# Antibody Fv variants against an Amphi-Trp domain-containing protein

The target was an Amphi-Trp domain-containing protein from Bacillales, or possibly one domain of it. Its site combined a patch of strands with neighbouring loops.

Target sequence: MSFIYKVLVSDMELLAAALSEVNVTVAVKSGAGVVEPGGPIRAYTPNSVRIRGLSYNRELHEFRVTLEWKEQN

Starting antibody Fv: VH: QVQLVQSGAEVKKPGASVKVSCKASGYTFTRYQIHWVRQAPGQGLEWMGWIVPGAGSTNYAQKVQGRVTMTADTSTSTAYMDLRSLRSDDTAVYYCARREYEAGLLVWGQGTTVTVSS VL: DIVMTQTPLSLSVTPGQPASISCKSSQSLVDDFGGNPLYWYLQKPGQPPQLLIYEASKRFSGVPDRFSGSGSGTDFTLKISRVEAEDVGIYYCMQALPSPYTFGQGTKVEIK

Co-folded model of the target and the binder:
């Protein structure tokens, strides 16, 4: 029911995530929540990040990598 | 194969609510947004919003903001669209569709006719 | 909201002749990567829309090669090189750049 994630902010962090092909979840900063359930970063610019052919403005969105998955049984 | 199967036709009076279901099969339900699009008789397509199943986040078209609630039940792989305070101009066929990352709205449900009449 | 404007709204075509449908957006659809999230759908009577073209110009799998899409920015075109009876229906363009997604008004294509 809970998870820990890292927010990717810098170009270096975005590059590392892109090269590792880690799953990146996208959320809107203004509270609307997750818009991209997950996918690898394919490209980025100073303004945008591309995930599976969709472009997300970096000023308006938060890019998350899940660090630990909490399992409950 | 990927399928979206919707609930049956509804007849409602103005002021009532309707809840349309969309059962998904053939894929991992939480990996794709589900969109809702409606089409009034003889008119074009109108986007209503989307939900991310699992996360529960939604985005609604301004025209229906405040009257619509979209939900999803991951245990049954079913998305729902609840439209409240129905008006006669809400009469339409309501579609669910899965958002493909490159191919847009590719897989559509069969549609659910909602008729609002006094 | 991005307004999508289709022309013509109705088109009557002799079988075997070409058809062309224009879709114009109220603002550019080109993203930072040069992509255009512009889609073309055909809705046959009594059916949900079916995808023909994605990313302005890419034909979806199984769509006949007589359908082609072109354009970038604000001006997009769907062409049918030789219209067949099975192509009858209403054609919609859709943009998916931001929320909300918006559709053109539709173009009814019929055989005369």
């Amino acid at each position: 029911m809970s998870f820990i994630y890292k927010v990717l902010v810098s170009d270096m962090e975005l590059l590392a995530a892109a090269l590792s092909e880690v799953n990146v979840t996208v959320a809107v900063k203004s509270g609307a929540g997750v818009v991209e359930p997950g996918g690898p970063i394919r490209a980025y610019t100073p303004n945008s990040v591309r995930i599976r052919g969709l472009s997300y403005n970096r000023e308006l969105h938060e890019f998350r990598v899940t660090l630990e998955w909490k399992e409950q049984n | 194969q990927v399928q979206l199967v919707q609930s049956g036709a509804e007849v409602k009076k103005p002021g009532a609510s309707v809840k349309v279901s969309c059962k998904a099969s053939g894929y991992t339900f939480t990996r794709y947004q589900i969109h809702w699009v409606r089409q009034a008789p003889g008119q074009g397509l109108e986007w209503m919003g989307w939900i991310v199943p699992g996360a529960g986040s939604t985005n609604y078209a301004q025209k229906v903001q405040g009257r619509v609630t979209m939900t999803a039940d991951t245990s049954t792989s079913t998305a729902y669209m609840d439209l409240r305070s129905l008006r006669s101009d809400d009469t339409a066929v309501y579609y669910c569709a899965r958002r493909e990352y490159e191919a847009g709205l590719l897989v559509w449900g069969q549609g659910t006719t909602v008729t609002v009449s006094s | 909201d991005i307004v999508m404007t289709q022309t013509p709204l109705s088109l009557s075509v002799t079988p075997g002749q070409p058809a062309s449908i224009s879709c114009k957006s109220s603002q550019s659809l080109v993203d930072d990567f040069g992509g255009n999230p512009l889609y073309w759908y055909l809705q046959k009577p009594g059916q949900p829309p079916q995808l023909l073209i994605y990313e302005a110009s890419k034909r979806f799998s199984g769509v006949p090669d007589r359908f082609s899409g072109s354009g970038s920015g604000t001006d997009f075109t769907l062409k049918i090189s030789r219209v067949e009876a099975e192509d009858v229906g209403i054609y919609y363009c859709m943009q998916a750049l931001p929320s909300p997604y918006t559709f053109g008004q539709g173009t009814k294509v019929e055989i005369k």

Numbering runs sequentially along each chain. Antibody residues are marked VH or VL, and unmarked residues belong to the target. All structures and binding outcomes were computational predictions, not experimental measurements.

In the starting model, CDR-H2 lay against the target loop from G33 to P37, CDR-L1 covered the strands around S48 and R50, and CDR-H1 and CDR-H3 approached R52. Each variant was made from the incumbent, the best design up to that point, and compared with it.

1. VL G35Y placed a tyrosine in CDR-L1, where glycine had made no consistent contact with the target. The variant scored above the start and became the incumbent. The new ring rested against R50. That contact may have helped, as may the removal of a flexible glycine from the loop.

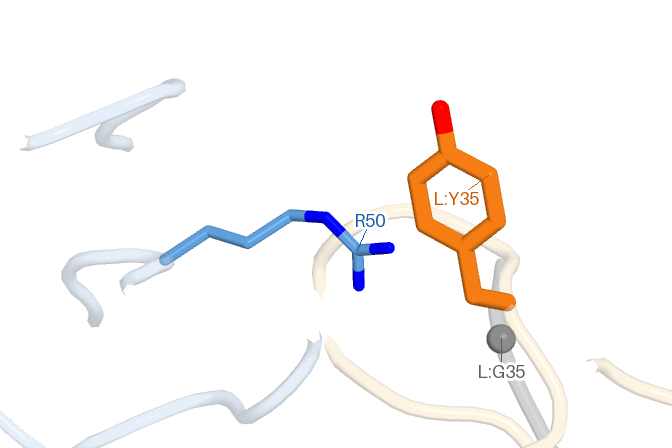
VL G35Y beside target R50, with the old residue in gray, the new side chain in orange and the target residue in blue. Each close-up shows one of several predicted models, with close polar atoms joined by dashes; the discussion ignores those that don't recur across predictions.

2. VL F33E put glutamate in place of a CDR-L1 phenylalanine that lay across A43, Y44, T45, S48, V49, R50 and S55. Computed binding went down. The model gave no reliable pose, but a charged group that is costly to strip of water was probably a poor substitute for a nonpolar ring on these strands.

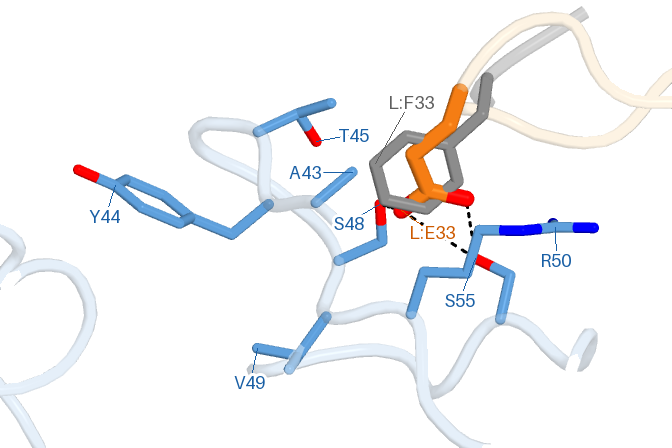
VL F33E with target A43 to T45, S48 to R50 and S55.

3. VH V52S and VH S57T changed CDR-H2 together. The valine had touched V34, V35 and P37, while the serine had met G33 and hydrogen-bonded to the V34 backbone. The pair underperformed in silico and could not be placed with confidence. Lost nonpolar surface or crowding by threonine's extra methyl group could have been responsible.

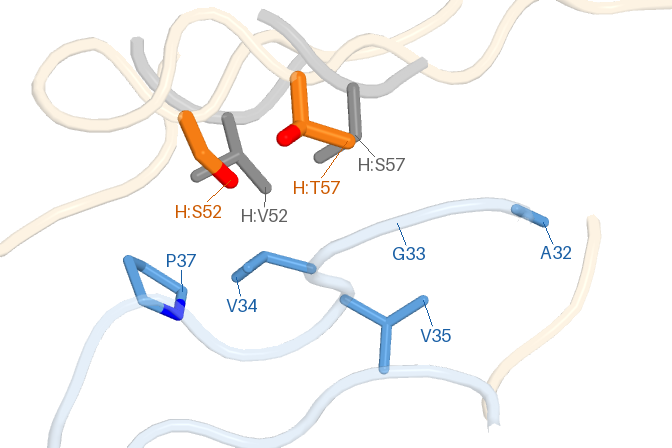
VH V52S and VH S57T with target A32 to V35 and P37.

4. VH R31D was combined with VL D32N. The CDR-H1 arginine had made a backbone hydrogen bond to R52 while holding a like charge near it, and the CDR-L1 aspartate had touched and hydrogen-bonded to S48. This variant scored below the incumbent. Both hydrogen bonds survived and the like-charge pairing disappeared, so the contacts did not explain the decline.

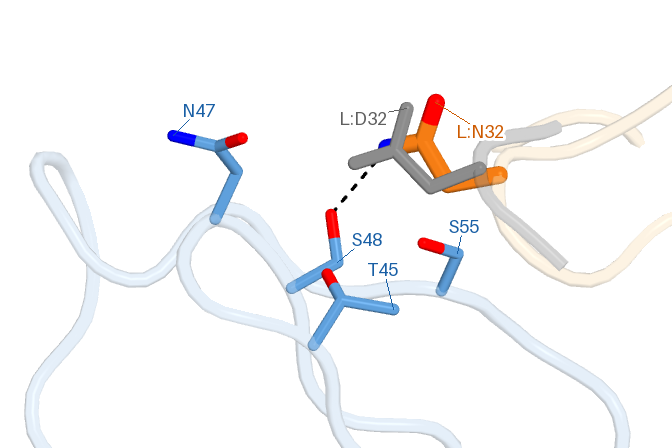
VL D32N with target T45, N47, S48 and S55.

5. VH S57N and VL F33V replaced the serine bonded to the V34 backbone and the phenylalanine spanning the strands. Computed binding fell sharply, and no dependable pose emerged. Asparagine may have been too large for one position and valine too small for the other, although their effects could not be separated.

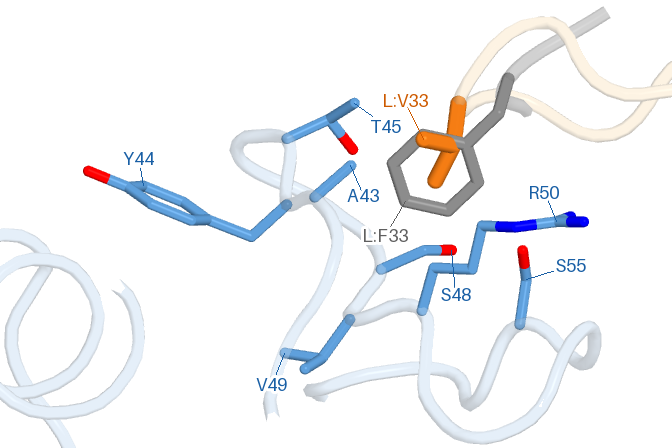
VL F33V with target A43 to T45, S48 to R50 and S55.

6. VL Y35A trimmed the tyrosine lying against R50 to alanine. The variant scored about level with the incumbent, and tyrosine was retained. Alanine only grazed R50, which suggested that the earlier gain owed less to the ring than to the replacement of glycine.

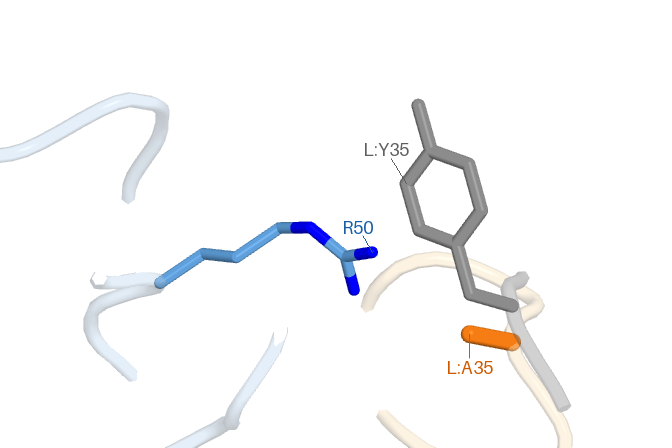
VL Y35A beside target R50.

7. VH R31S and VH Y32D altered adjacent CDR-H1 residues, the arginine whose charge sat near R52 and a tyrosine that leaned on R52. The pair outperformed the incumbent in silico, and both mutations were carried forward. Serine kept the backbone hydrogen bond, and aspartate formed a salt bridge with R52 despite lying near the acidic E36. VH R99 also gained a salt bridge to E36. Better charge matching was the likely reason, though neither mutation was tried alone.

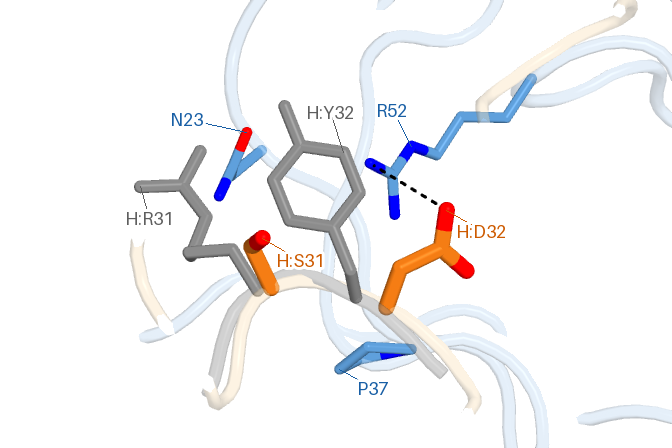
VH R31S and VH Y32D with target N23, P37 and R52.

8. VH S57I introduced isoleucine where serine had contacted G33 and V34 and hydrogen-bonded to the V34 backbone. It scored far below the incumbent. No trustworthy pose was obtained, but isoleucine has no hydroxyl for that bond, and its branched side chain may have crowded the target loop.

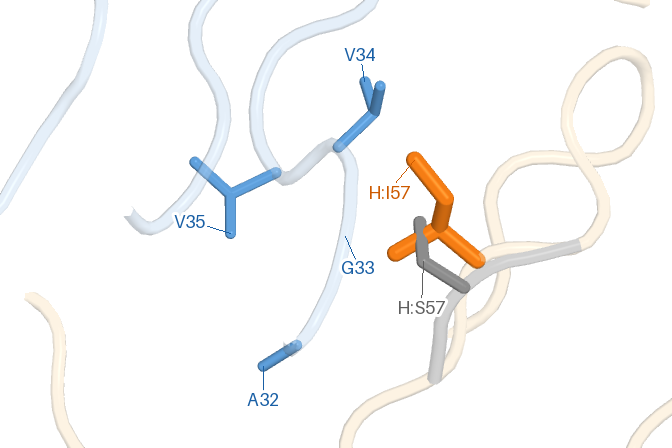
VH S57I laid onto the earlier design's pose, with target A32 to V35.

9. VH S57L exchanged the same serine, next to G33 and V34, for leucine, which branches farther from the backbone. Computed binding again dropped steeply, and the pose was uncertain. Since moving the branch brought no rescue, the position appeared to need small size, a hydroxyl or both.

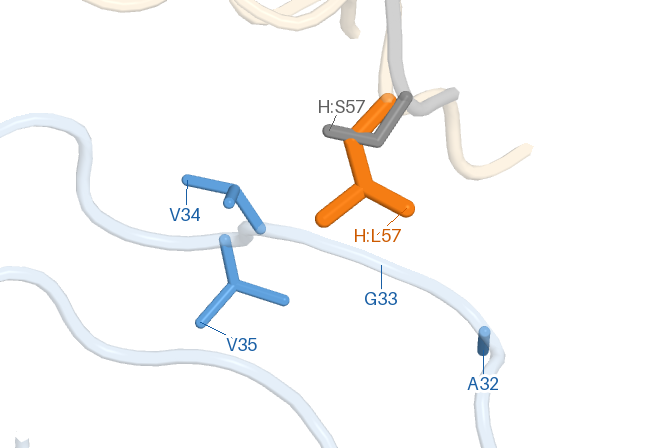
VH S57L laid onto the earlier design's pose, with target A32 to V35.

10. VH T30F enlarged a CDR-H1 threonine that brushed P37, while VL F33G removed the ring covering the strands. The combination underperformed the incumbent in silico. The new phenylalanine still scarcely reached P37, and the glycine kept only faint contact with S48 and S55. VL D32 left S48 for a hydrogen bond to target N57, VL D31 bonded to S55, and VH E102 met G53. These new contacts apparently could not offset the missing ring, though the VH mutation may also have contributed.

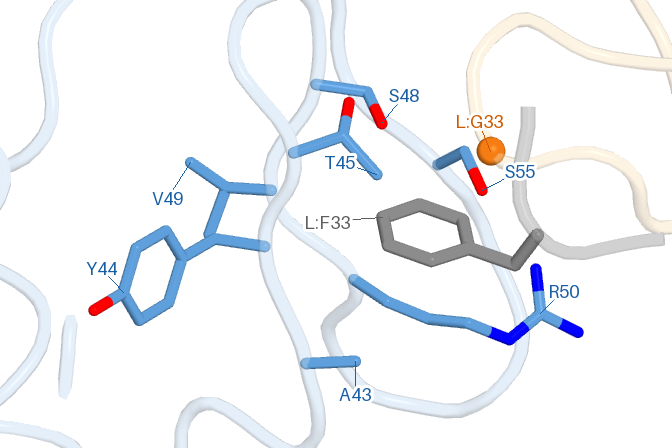
VL F33G with target A43 to T45, S48 to R50 and S55.

11. VH R99K substituted lysine for a CDR-H3 arginine that formed a salt bridge with E36, rested on L54 and lay near the like charge of R52. Computed binding was essentially unchanged, and arginine stayed. Lysine kept the L54 contact but neither charge interaction, and VH E102 came against G53. The loss of an attraction and a repulsion may have roughly cancelled.

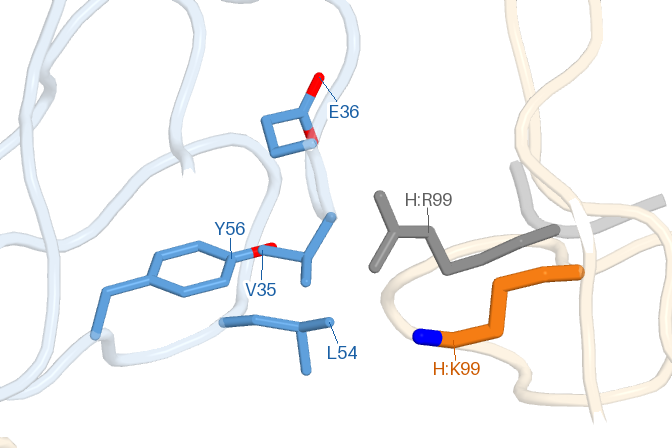
VH R99K with target V35, E36, L54 and Y56.

12. VH S31Y and VH Y101D changed two neighbours of R52, the CDR-H1 serine with a backbone hydrogen bond to it and a CDR-H3 tyrosine lying against it. The variant scored below the incumbent, even though the backbone bond persisted and the aspartate formed a salt bridge with R52. VL D32 also gained a hydrogen bond to T45. A second acidic partner for R52 may have been worth less than the aromatic contact it displaced, or the added bulk at VH 31 may have been unfavorable.

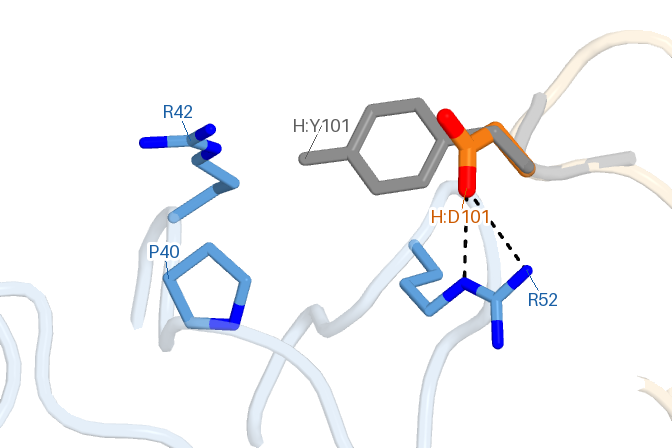
VH Y101D with target P40, R42 and R52.

13. VH A55L lengthened a CDR-H2 alanine that sat against V34. In silico it underperformed by a wide margin. Leucine left V34 and made only glancing contact with P37, while VH V52 lost V34 and V35 and VH S57 lost G33. The larger side chain seemed to have pried the two loops apart.

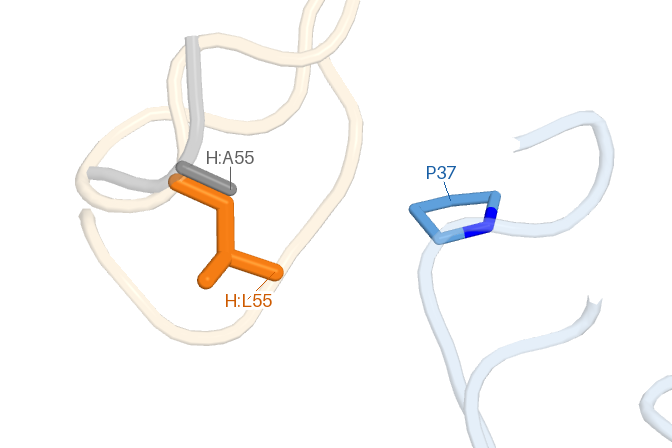
VH A55L near target P37, with the old binder laid onto the new pose.

14. VL P37L replaced a CDR-L1 proline that had no persistent target contact. Computed binding went up, and this variant became the incumbent. Leucine touched G53 and L54 only lightly, too little to explain the gain clearly. Releasing proline's backbone constraint may have let the loop settle more favorably.

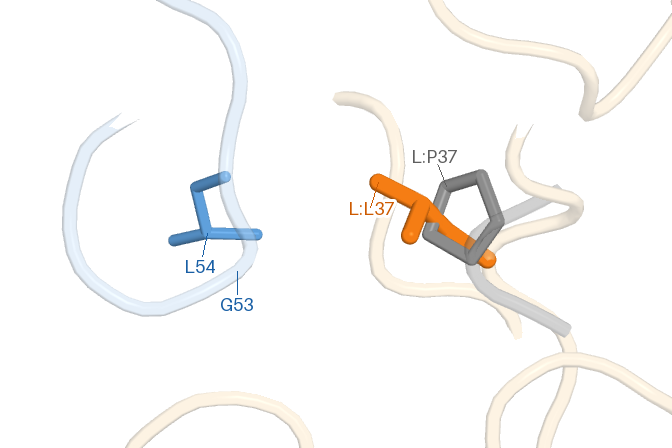
VL P37L with target G53 and L54.

15. VL F33L swapped the phenylalanine on the strands for a smaller, still nonpolar leucine. The result scored below the incumbent. Leucine reached A43, T45 and R50 but lost Y44, S48, V49 and S55. Reduced coverage probably outweighed the contacts gained elsewhere, between VH E102 and G53 and between VL D31 and S55.

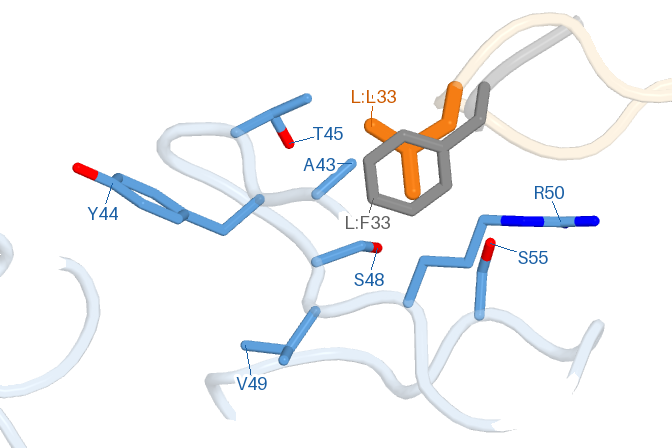
VL F33L with target A43 to T45, S48 to R50 and S55.

16. VL Y35Q put glutamine in place of the tyrosine resting on R50. Computed binding declined. Glutamine hardly reached R50, but the same had been true of the tolerated alanine, so lost contact alone was no explanation. A flexible polar side chain may have carried a cost that a methyl group avoided.

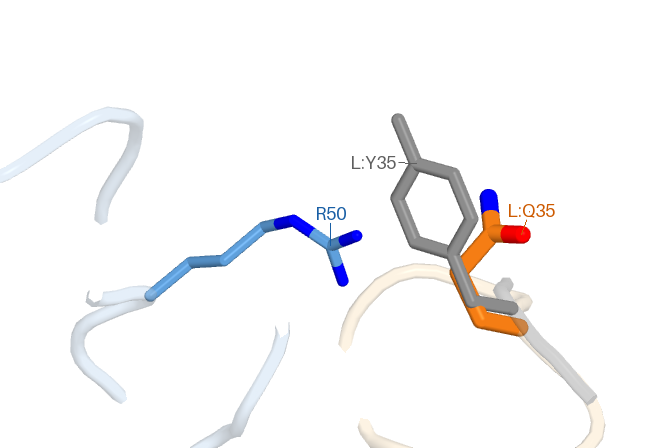
VL Y35Q beside target R50.

17. VL F33W installed a larger aromatic group where phenylalanine covered A43 to T45, S48 to R50 and S55. It scored far below the incumbent. Tryptophan lay against A43, Y44, T45 and R50 and hydrogen-bonded to S48 and S55, but no longer touched V49. These contacts did not account for so large a drop, although the indole may have been too bulky to seat well.

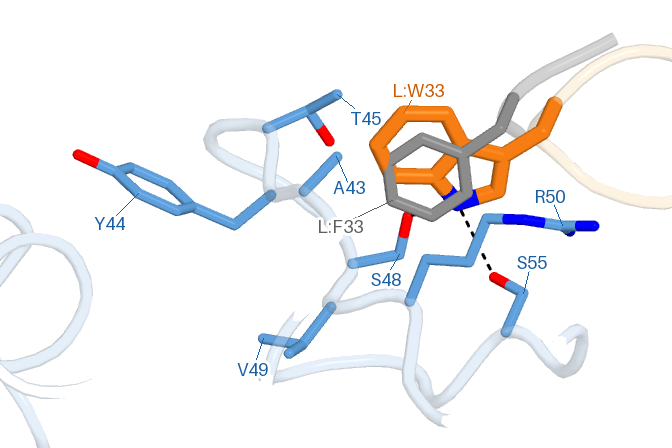
VL F33W with target A43 to T45, S48 to R50 and S55.

18. VH A55K replaced the alanine beside V34 with lysine. The variant underperformed the incumbent in silico, although the V34 contact remained. A long, charged side chain probably suited this nonpolar spot poorly, while its flexibility may have spared it the disruption seen with leucine.

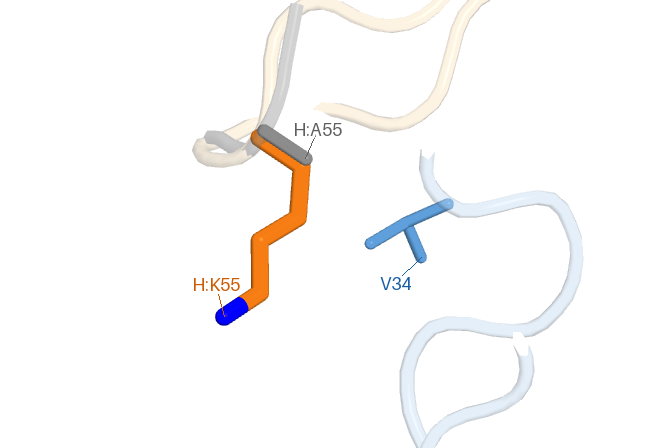
VH A55K beside target V34.

The best design overall was variant 14, which carried VH R31S, VH Y32D, VL G35Y and VL P37L. It scored far above the start in computed binding, and its interface was predicted with moderate confidence.

Final antibody Fv: VH: QVQLVQSGAEVKKPGASVKVSCKASGYTFTSDQIHWVRQAPGQGLEWMGWIVPGAGSTNYAQKVQGRVTMTADTSTSTAYMDLRSLRSDDTAVYYCARREYEAGLLVWGQGTTVTVSS VL: DIVMTQTPLSLSVTPGQPASISCKSSQSLVDDFGYNLLYWYLQKPGQPPQLLIYEASKRFSGVPDRFSGSGSGTDFTLKISRVEAEDVGIYYCMQALPSPYTFGQGTKVEIK

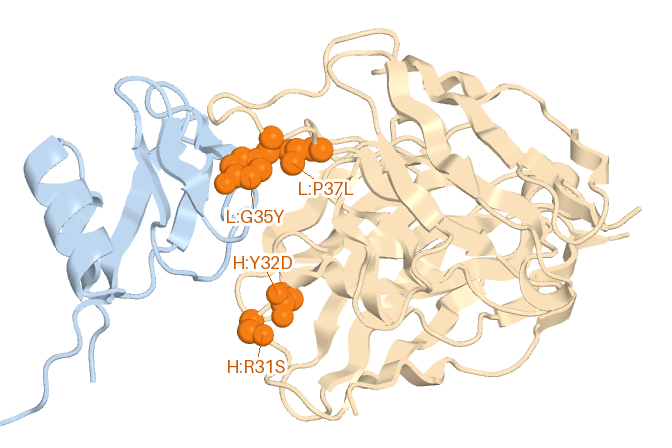
The whole final complex, with the target in pale blue, the binder in pale orange and the side chains that differ from the start as orange spheres.

On the target's strands, the predictions favored phenylalanine at VL 33, with smaller, acidic and larger replacements all scoring lower. Around it, VL D32 hydrogen-bonded to S48, and VL D31 and VL E55 formed salt bridges with R50. Tyrosine or alanine suited VL 35 better than glycine or glutamine, and leucine was preferred to proline at VL 37.

Along the loop from G33 to P37, the models favored a close fit, with a small alanine at VH 55 and a hydrogen-bonding serine at VH 57. VH W50 and VH V52 supplied nonpolar contact, and VH Q33 bonded to the V35 backbone. Around R52, the preferred combination was neutral VH S31, acidic VH D32 and aromatic VH Y101, with either arginine or lysine at VH 99. The changes most clearly to avoid, judged by predicted binding, were bulky branched residues at VH 55 or VH 57 and tryptophan at VL 33.